# Shaping a minibinder against a fibronectin type-III domain protein

The target is a fibronectin type-III domain-containing protein from Hypocreales.

Target sequence: MADVPSETSTASLRPEPIVEEEEVSVTNGTVAIRWDVKGGKDRPHKAYMNTNYRLEGSPNIQGITISSSIPVKVLCYGGNPDDSPDLVLDGPTDGKNTFTPIRLASYRVEAR

Starting minibinder: QSRSERLRRYLYRNLRNLRAEKAEMLAEIEASGDPEDVRELREFVEFMEEIRQELLAQIAAAEAAEQ

All structures and outcomes here come from computation, with no experiment behind them.

## The target's strands and the Ser69 loop

Step 1 combines the binder mutations E21V, E24I and E54L, and scores far below the starting design. Binder Glu21 originally forms a salt bridge with target Arg34, Glu24 grazes that arginine, and Glu54 hydrogen-bonds to target Ser69. Hydrocarbon side chains cannot make such polar bonds, but the variant has no reliable predicted pose, so the cause remains open.

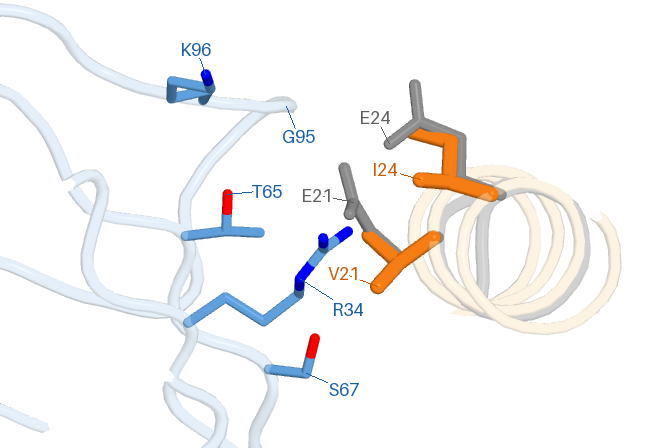
E21V and E24I, laid onto the earlier pose near target Arg34, Thr65 and Ser67, with old side chains gray, new ones orange and target residues blue. Only one of the repeated predictions is pictured each time, with dashes for its possible hydrogen bonds; the description keeps to bonds found in a majority of the models.

Step 2 tries F47Y, I51S and Q58R, which together are predicted to be severely damaging. In the starting binder's second helix, Phe47 and Ile51 cover target Val31 and Ala32, while Gln58 hydrogen-bonds to the backbone of target Ser69. Making that cover more polar may be costly, although this variant also lacks a trustworthy pose.

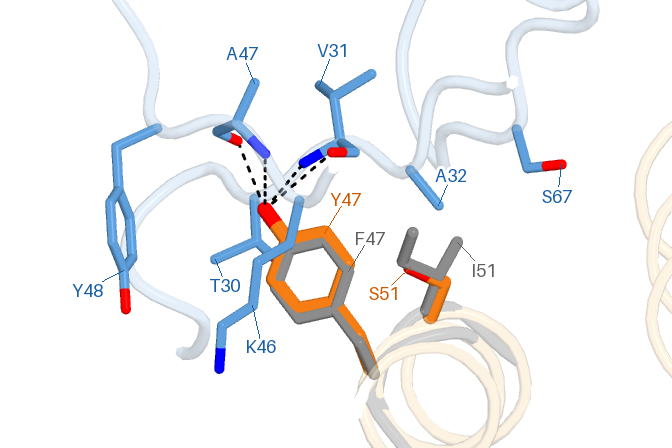
F47Y and I51S near target Thr30, Val31, Ala32 and Lys46.

In step 3, L55M comes out behind the starting design in the prediction. Methionine rests against target Ser69 as leucine does, but binder Gln58 loses its hydrogen bond to that residue's backbone. The more compact, branched leucine may better support the neighboring bond.

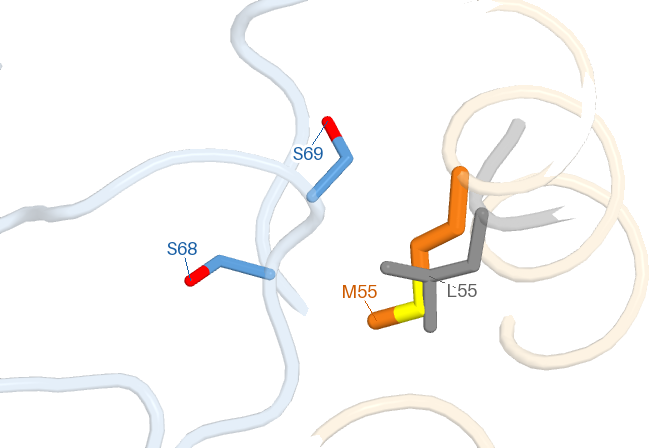
L55M beside target Ser68 and Ser69.

Step 4 brings Y10F, L18V, E21A and F44W, and scores far below the starting design. Binder Phe10 adds target Ile70 and Pro71 to the existing Pro92 contact, Trp44 adds target Arg34, and Val18 stays marginal. However, Ala21 gives up the salt bridge to Arg34, and binder Ile51 leaves target Val31. Extra packing does not ensure a better prediction, though no single mutation can be blamed.

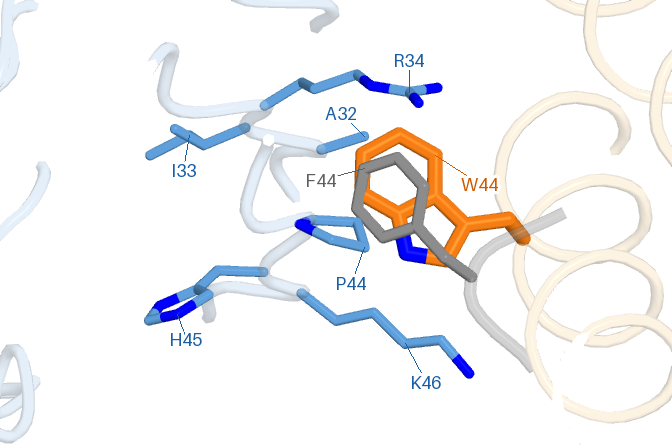
F44W among target Ala32, Ile33, Arg34, Pro44 and His45.

With E21N, F47V and E50V, step 5 comes out ahead in the prediction and becomes the best design so far. Binder Asn21 loses the salt bridge and only brushes the target. Val47 keeps phenylalanine's contacts with target Thr30, Ala32 and Lys46 but not Val31, and position 50 makes no lasting contact either way. These contacts do not explain the gain, but they show that Glu21 and Phe47 are replaceable.

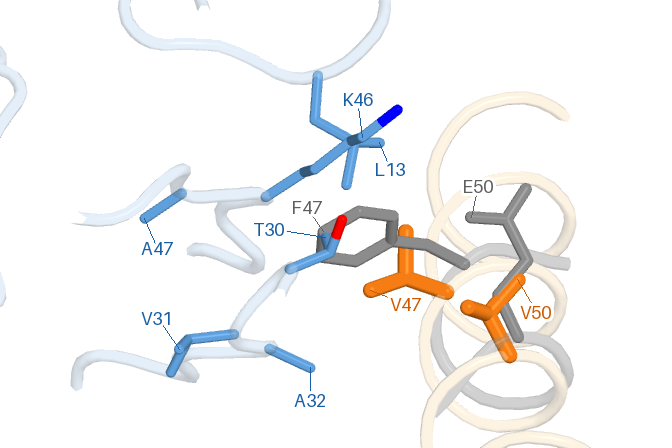
F47V and E50V near target Thr30, Ala32 and Lys46.

## The proline patch and the interface rim

Step 6, Y10W, is predicted to be advantageous and is carried forward. In the binder's first helix, Tyr10 lies against target Pro71 and Pro92; tryptophan keeps both and extends to Ser69 and Ile70. Proline rings pack well against aromatic faces, so the broader indole probably covers these loops more fully.

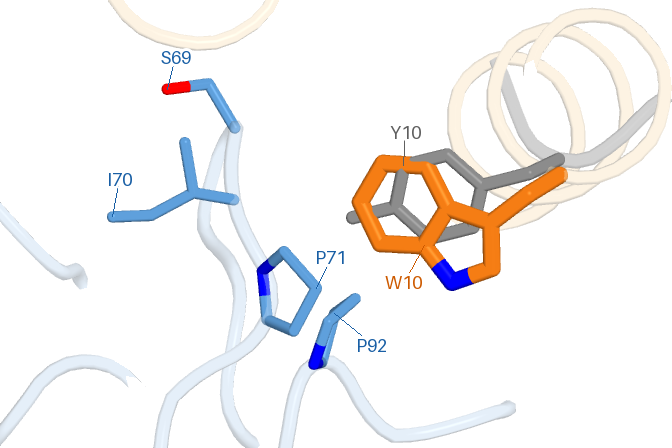
Y10W against target Ser69, Ile70, Pro71 and Pro92.

Step 7 introduces E40Y, which scores level with the best design so far and is not kept. Binder Glu40 touches only target Pro44, whereas tyrosine also reaches Arg14 and Lys46 and hydrogen-bonds to the Pro44 backbone. Losses elsewhere may offset this: binder Asn14 drops a bond to the backbone of target Ser68, and binder Val47 leaves target Ala32.

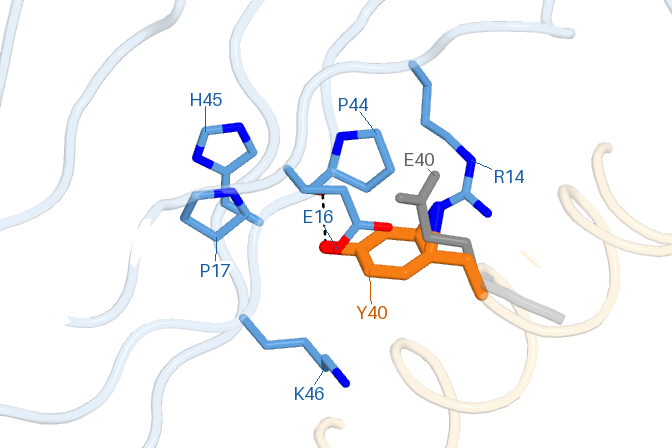
E40Y near target Arg14, Pro44 and Lys46, with the old binder laid onto the new pose.

S32E, in step 8, scores below the best design so far. Neither residue at this binder loop position holds a contact with the target. Farther away, binder Arg16 gains a salt bridge to target Asp94, while binder Asn14 loses target Ser68 and Pro92. An indirect effect through the loop is possible, but the contacts give no clear reason.

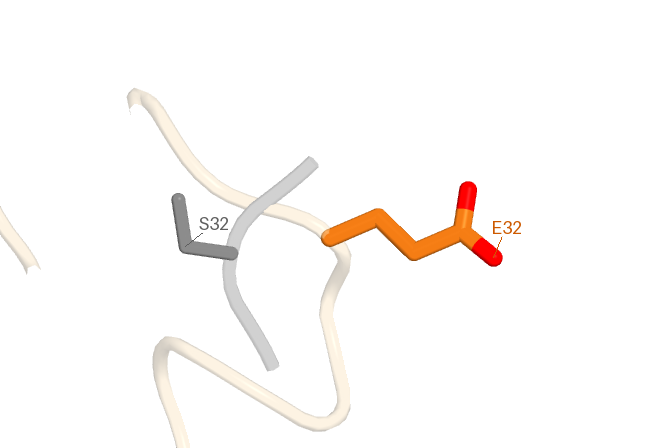
S32E, with the old binder laid onto the new pose and no target residue close enough to draw.

Step 9 joins R8L, E28A, D37E and E40Y, and scores above the best design so far, taking its place. Binder position 8 makes no steady contact, and Ala28 surrenders a salt bridge to target Arg34, which binder Asn21 and Glu24 now engage. The longer Glu37 keeps the salt bridge to target Lys41 and adds packing on target Leu13. Tyr40 nestles among target Leu13, Arg14, Pro44 and Lys46, making backbone hydrogen bonds. Since E40Y alone is neutral, the gain presumably needs at least one of its companions.

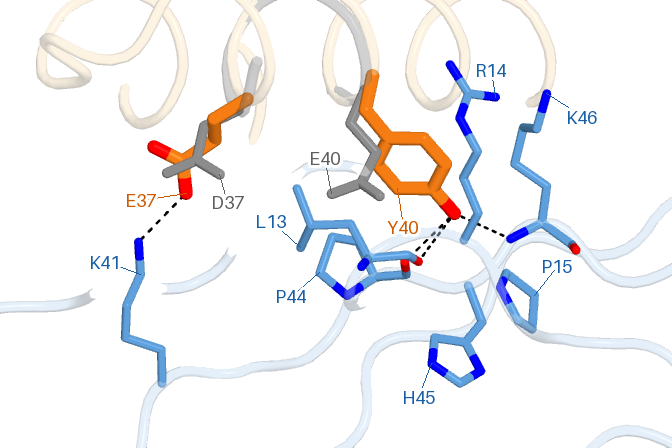
E40Y and D37E near target Leu13, Arg14, Lys41, Pro44 and Lys46, with the old binder laid onto the new pose.

## The basic patch and the central contacts

Step 10 makes the mutation E43K, which is predicted to be damaging. Binder Glu43 forms salt bridges with target Arg14 and Lys46, while lysine finds no steady partner. A positive charge facing this basic pair is probably repelled.

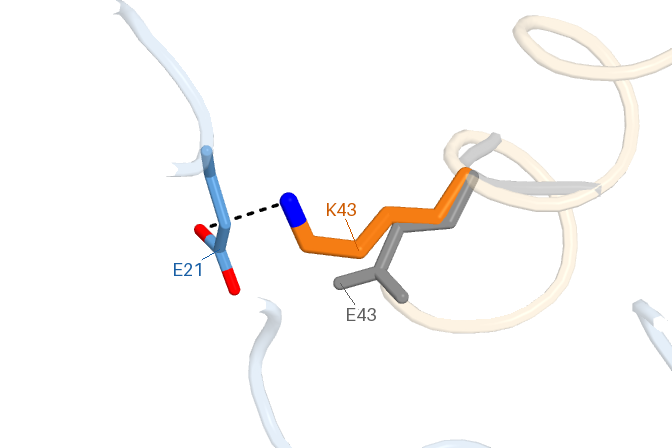
E43K with target Glu21, the old binder laid onto the new pose.

In step 11, I51M comes out behind in the prediction. Methionine retains target Val31, Ser67 and Ser68 but exchanges Ser69 for Ala32, and binder Asn21 and Glu24 lose contacts with target Arg34. Both side chains are hydrophobic, which suggests that isoleucine's branched shape matters.

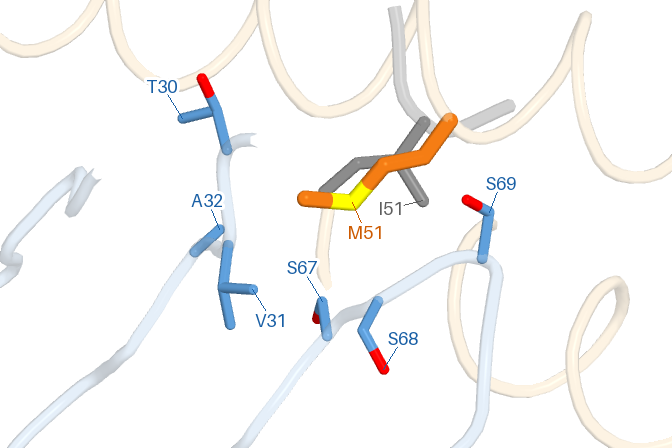
I51M among target Val31, Ala32, Ser67, Ser68 and Ser69.

Step 12 combines L18H, R39Q and E43I, and scores below the best design so far. Binder position 18 still only skims target Ser67, and position 39 remains without a partner. Ile43 cannot form the salt bridges to target Arg14 and Lys46, and binder Asn21 loses its hydrogen bonds. The result fits a preference for an acid at 43 without isolating it.

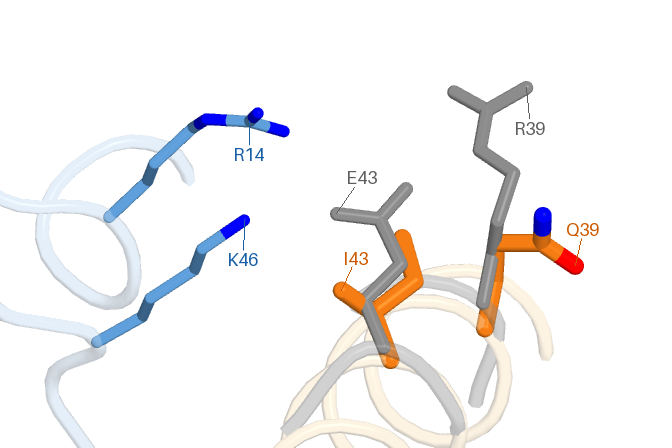
E43I and R39Q near target Arg14 and Lys46.

N14A, in step 13, is predicted to be tolerated, leaving the best design so far unchanged. Binder Asn14 packs against target Pro92, which the shorter alanine hardly reaches, while binder Asn17 gains packing on target Asp94. The asparagine's contact appears to contribute little.

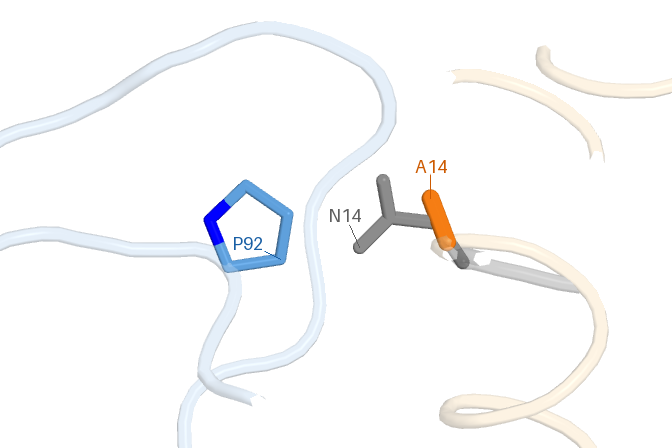
N14A beside target Pro92.

Step 14 tests L18Q, E24D, F44Y and Q58E, and comes out behind in the prediction. Binder Gln18 gains packing on target Ser67, and Tyr44 hydrogen-bonds to the backbone of target Ile33. Against this, Asp24 and Tyr44 no longer pack on target Arg34, although the salt bridge from 24 survives. Glu58 also loses the bond to the backbone of target Ser69, plausibly because a carboxylate lacks glutamine's hydrogen-bond donor.

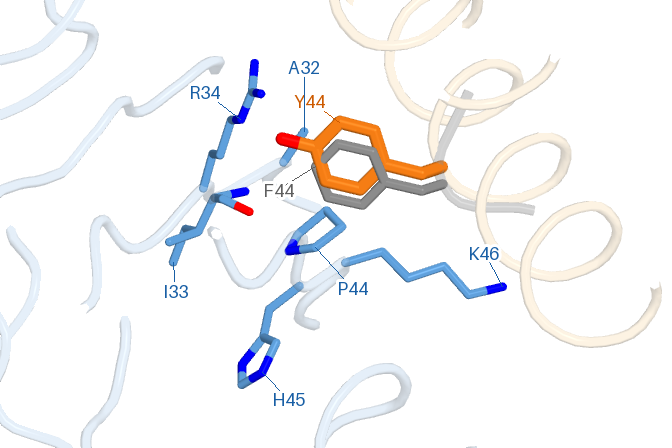
F44Y among target Ala32, Ile33, Arg34, Pro44 and His45.

The mutations of step 15, E37F, F44L and E54K, are predicted to be severely damaging. They replace the binder's salt bridge partner for target Lys41, its aromatic ring over target Ala32, Ile33 and His45, and its hydrogen-bond partner for target Ser69. With no dependable pose for the variant, these possible causes cannot be separated.

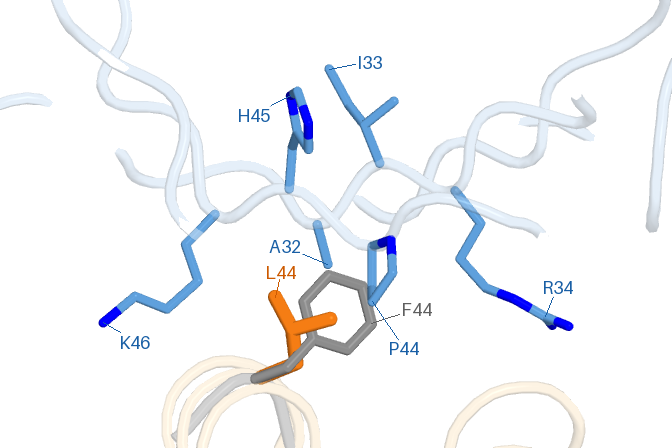
F44L, laid onto the earlier pose near target Ala32, Ile33, Pro44 and His45.

Step 16, with R13K, E24D, E43Q and M48R, scores far below the best design so far. Binder Lys13 preserves the salt bridge to target Asp94, and Arg48 turns slight contacts into packing on target Ala32 and a hydrogen bond to Ser67. Yet Asp24 loses target Arg34, Gln43 loses target Arg14 and Lys46, and Asn21 loses its hydrogen bonds. Disengaging from both basic regions may outweigh the gains.

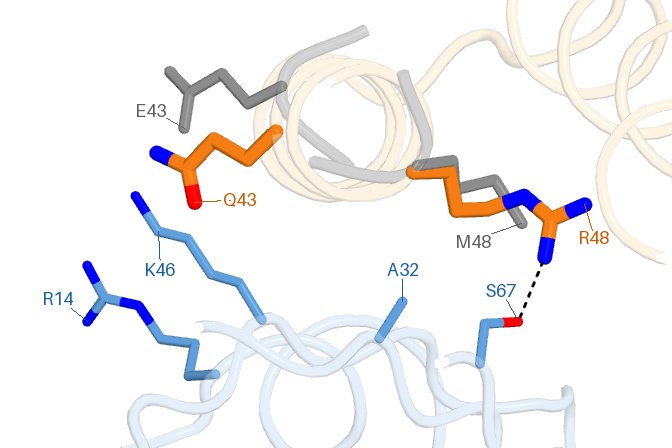
M48R and E43Q near target Arg14, Ala32, Lys46 and Ser67.

## Around target Pro44

Step 17, Y40R, scores about the same as the best design so far and is not adopted. Arginine keeps none of binder Tyr40's contacts with target Leu13, Arg14, Pro44 and Lys46, and binder Glu43 loses its salt bridges. Modest new packing by binder Asn17 and Val47 hardly explains the tie. Tyrosine's extensive contacts thus seem dispensable, and the penalty in step 10 may reflect repulsion more than lost bridges.

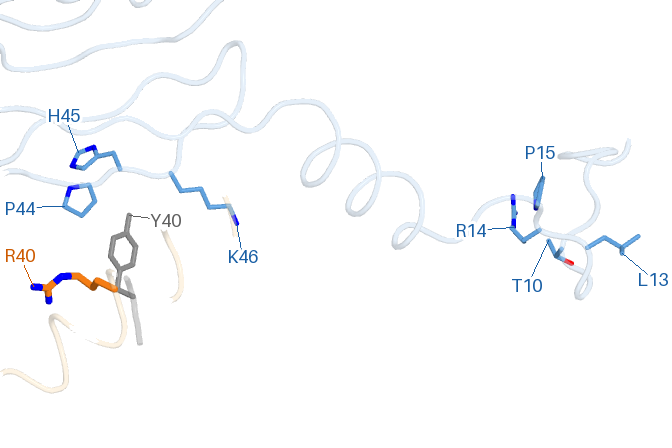
Y40R near target Leu13, Arg14, Pro44 and Lys46.

Step 18 applies W10Y, N21E, Y40D and V50E, and scores below the best design so far. Binder Tyr10 only grazes target Pro71 and Pro92, and Glu21 trades hydrogen bonds to target Arg34 and Ser67 for a salt bridge to Arg34. Neither Asp40 nor Glu50 holds a contact. Losing tryptophan is a likely contributor, given step 6, but the other mutations may share the cost.

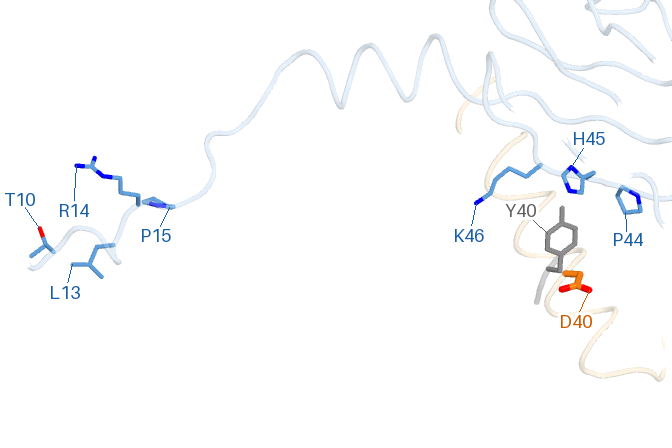
Y40D near target Leu13, Arg14, Pro44 and Lys46.

## What the target asks of a binder

The best design overall is that of step 9. It carries R8L, Y10W, E21N, E28A, D37E, E40Y, F47V and E50V, scores far above the start, and has a confidently predicted interface.

Final sequence: QSRSERLLRWLYRNLRNLRANKAEMLAAIEASGDPEEVRYLREFVEVMEVIRQELLAQIAAAEAAEQ

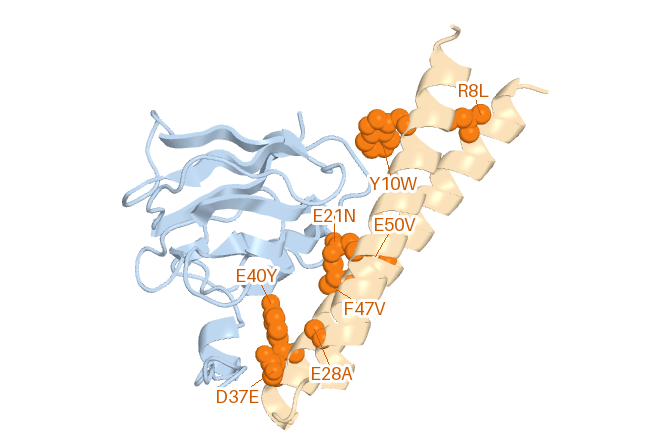
The final complex, with the target pale blue, the binder pale orange and side chains that differ from the start shown as orange spheres.

The predictions favor a broad aromatic at binder position 10, with tryptophan covering target Ile70, Pro71 and Pro92. They also favor branched hydrophobic residues at 51 and 55, against target Val31 and the stretch from Ser67 to Ser69. Binder Phe44 and Val47 cover the neighboring strands. Every replacement of Phe44 fares worse, though always alongside other mutations.

Around this packing, the favored design matches the target's charges: binder Glu43 faces Arg14 and Lys46, Glu24 faces Arg34, Glu37 faces Lys41, and Arg13 faces Asp94. Binder Asn21, Glu54 and Gln58 add hydrogen bonds to target Arg34, Ser67 and Ser69. Among these polar positions, only 43 is tested alone. Binder positions 14 and 40 appear more permissive.

The predictions argue against lysine at binder position 43, methionine at 51 or 55, and glutamate at loop position 32. They also caution against removing several polar partners at once, or assuming that more contacts make a better design.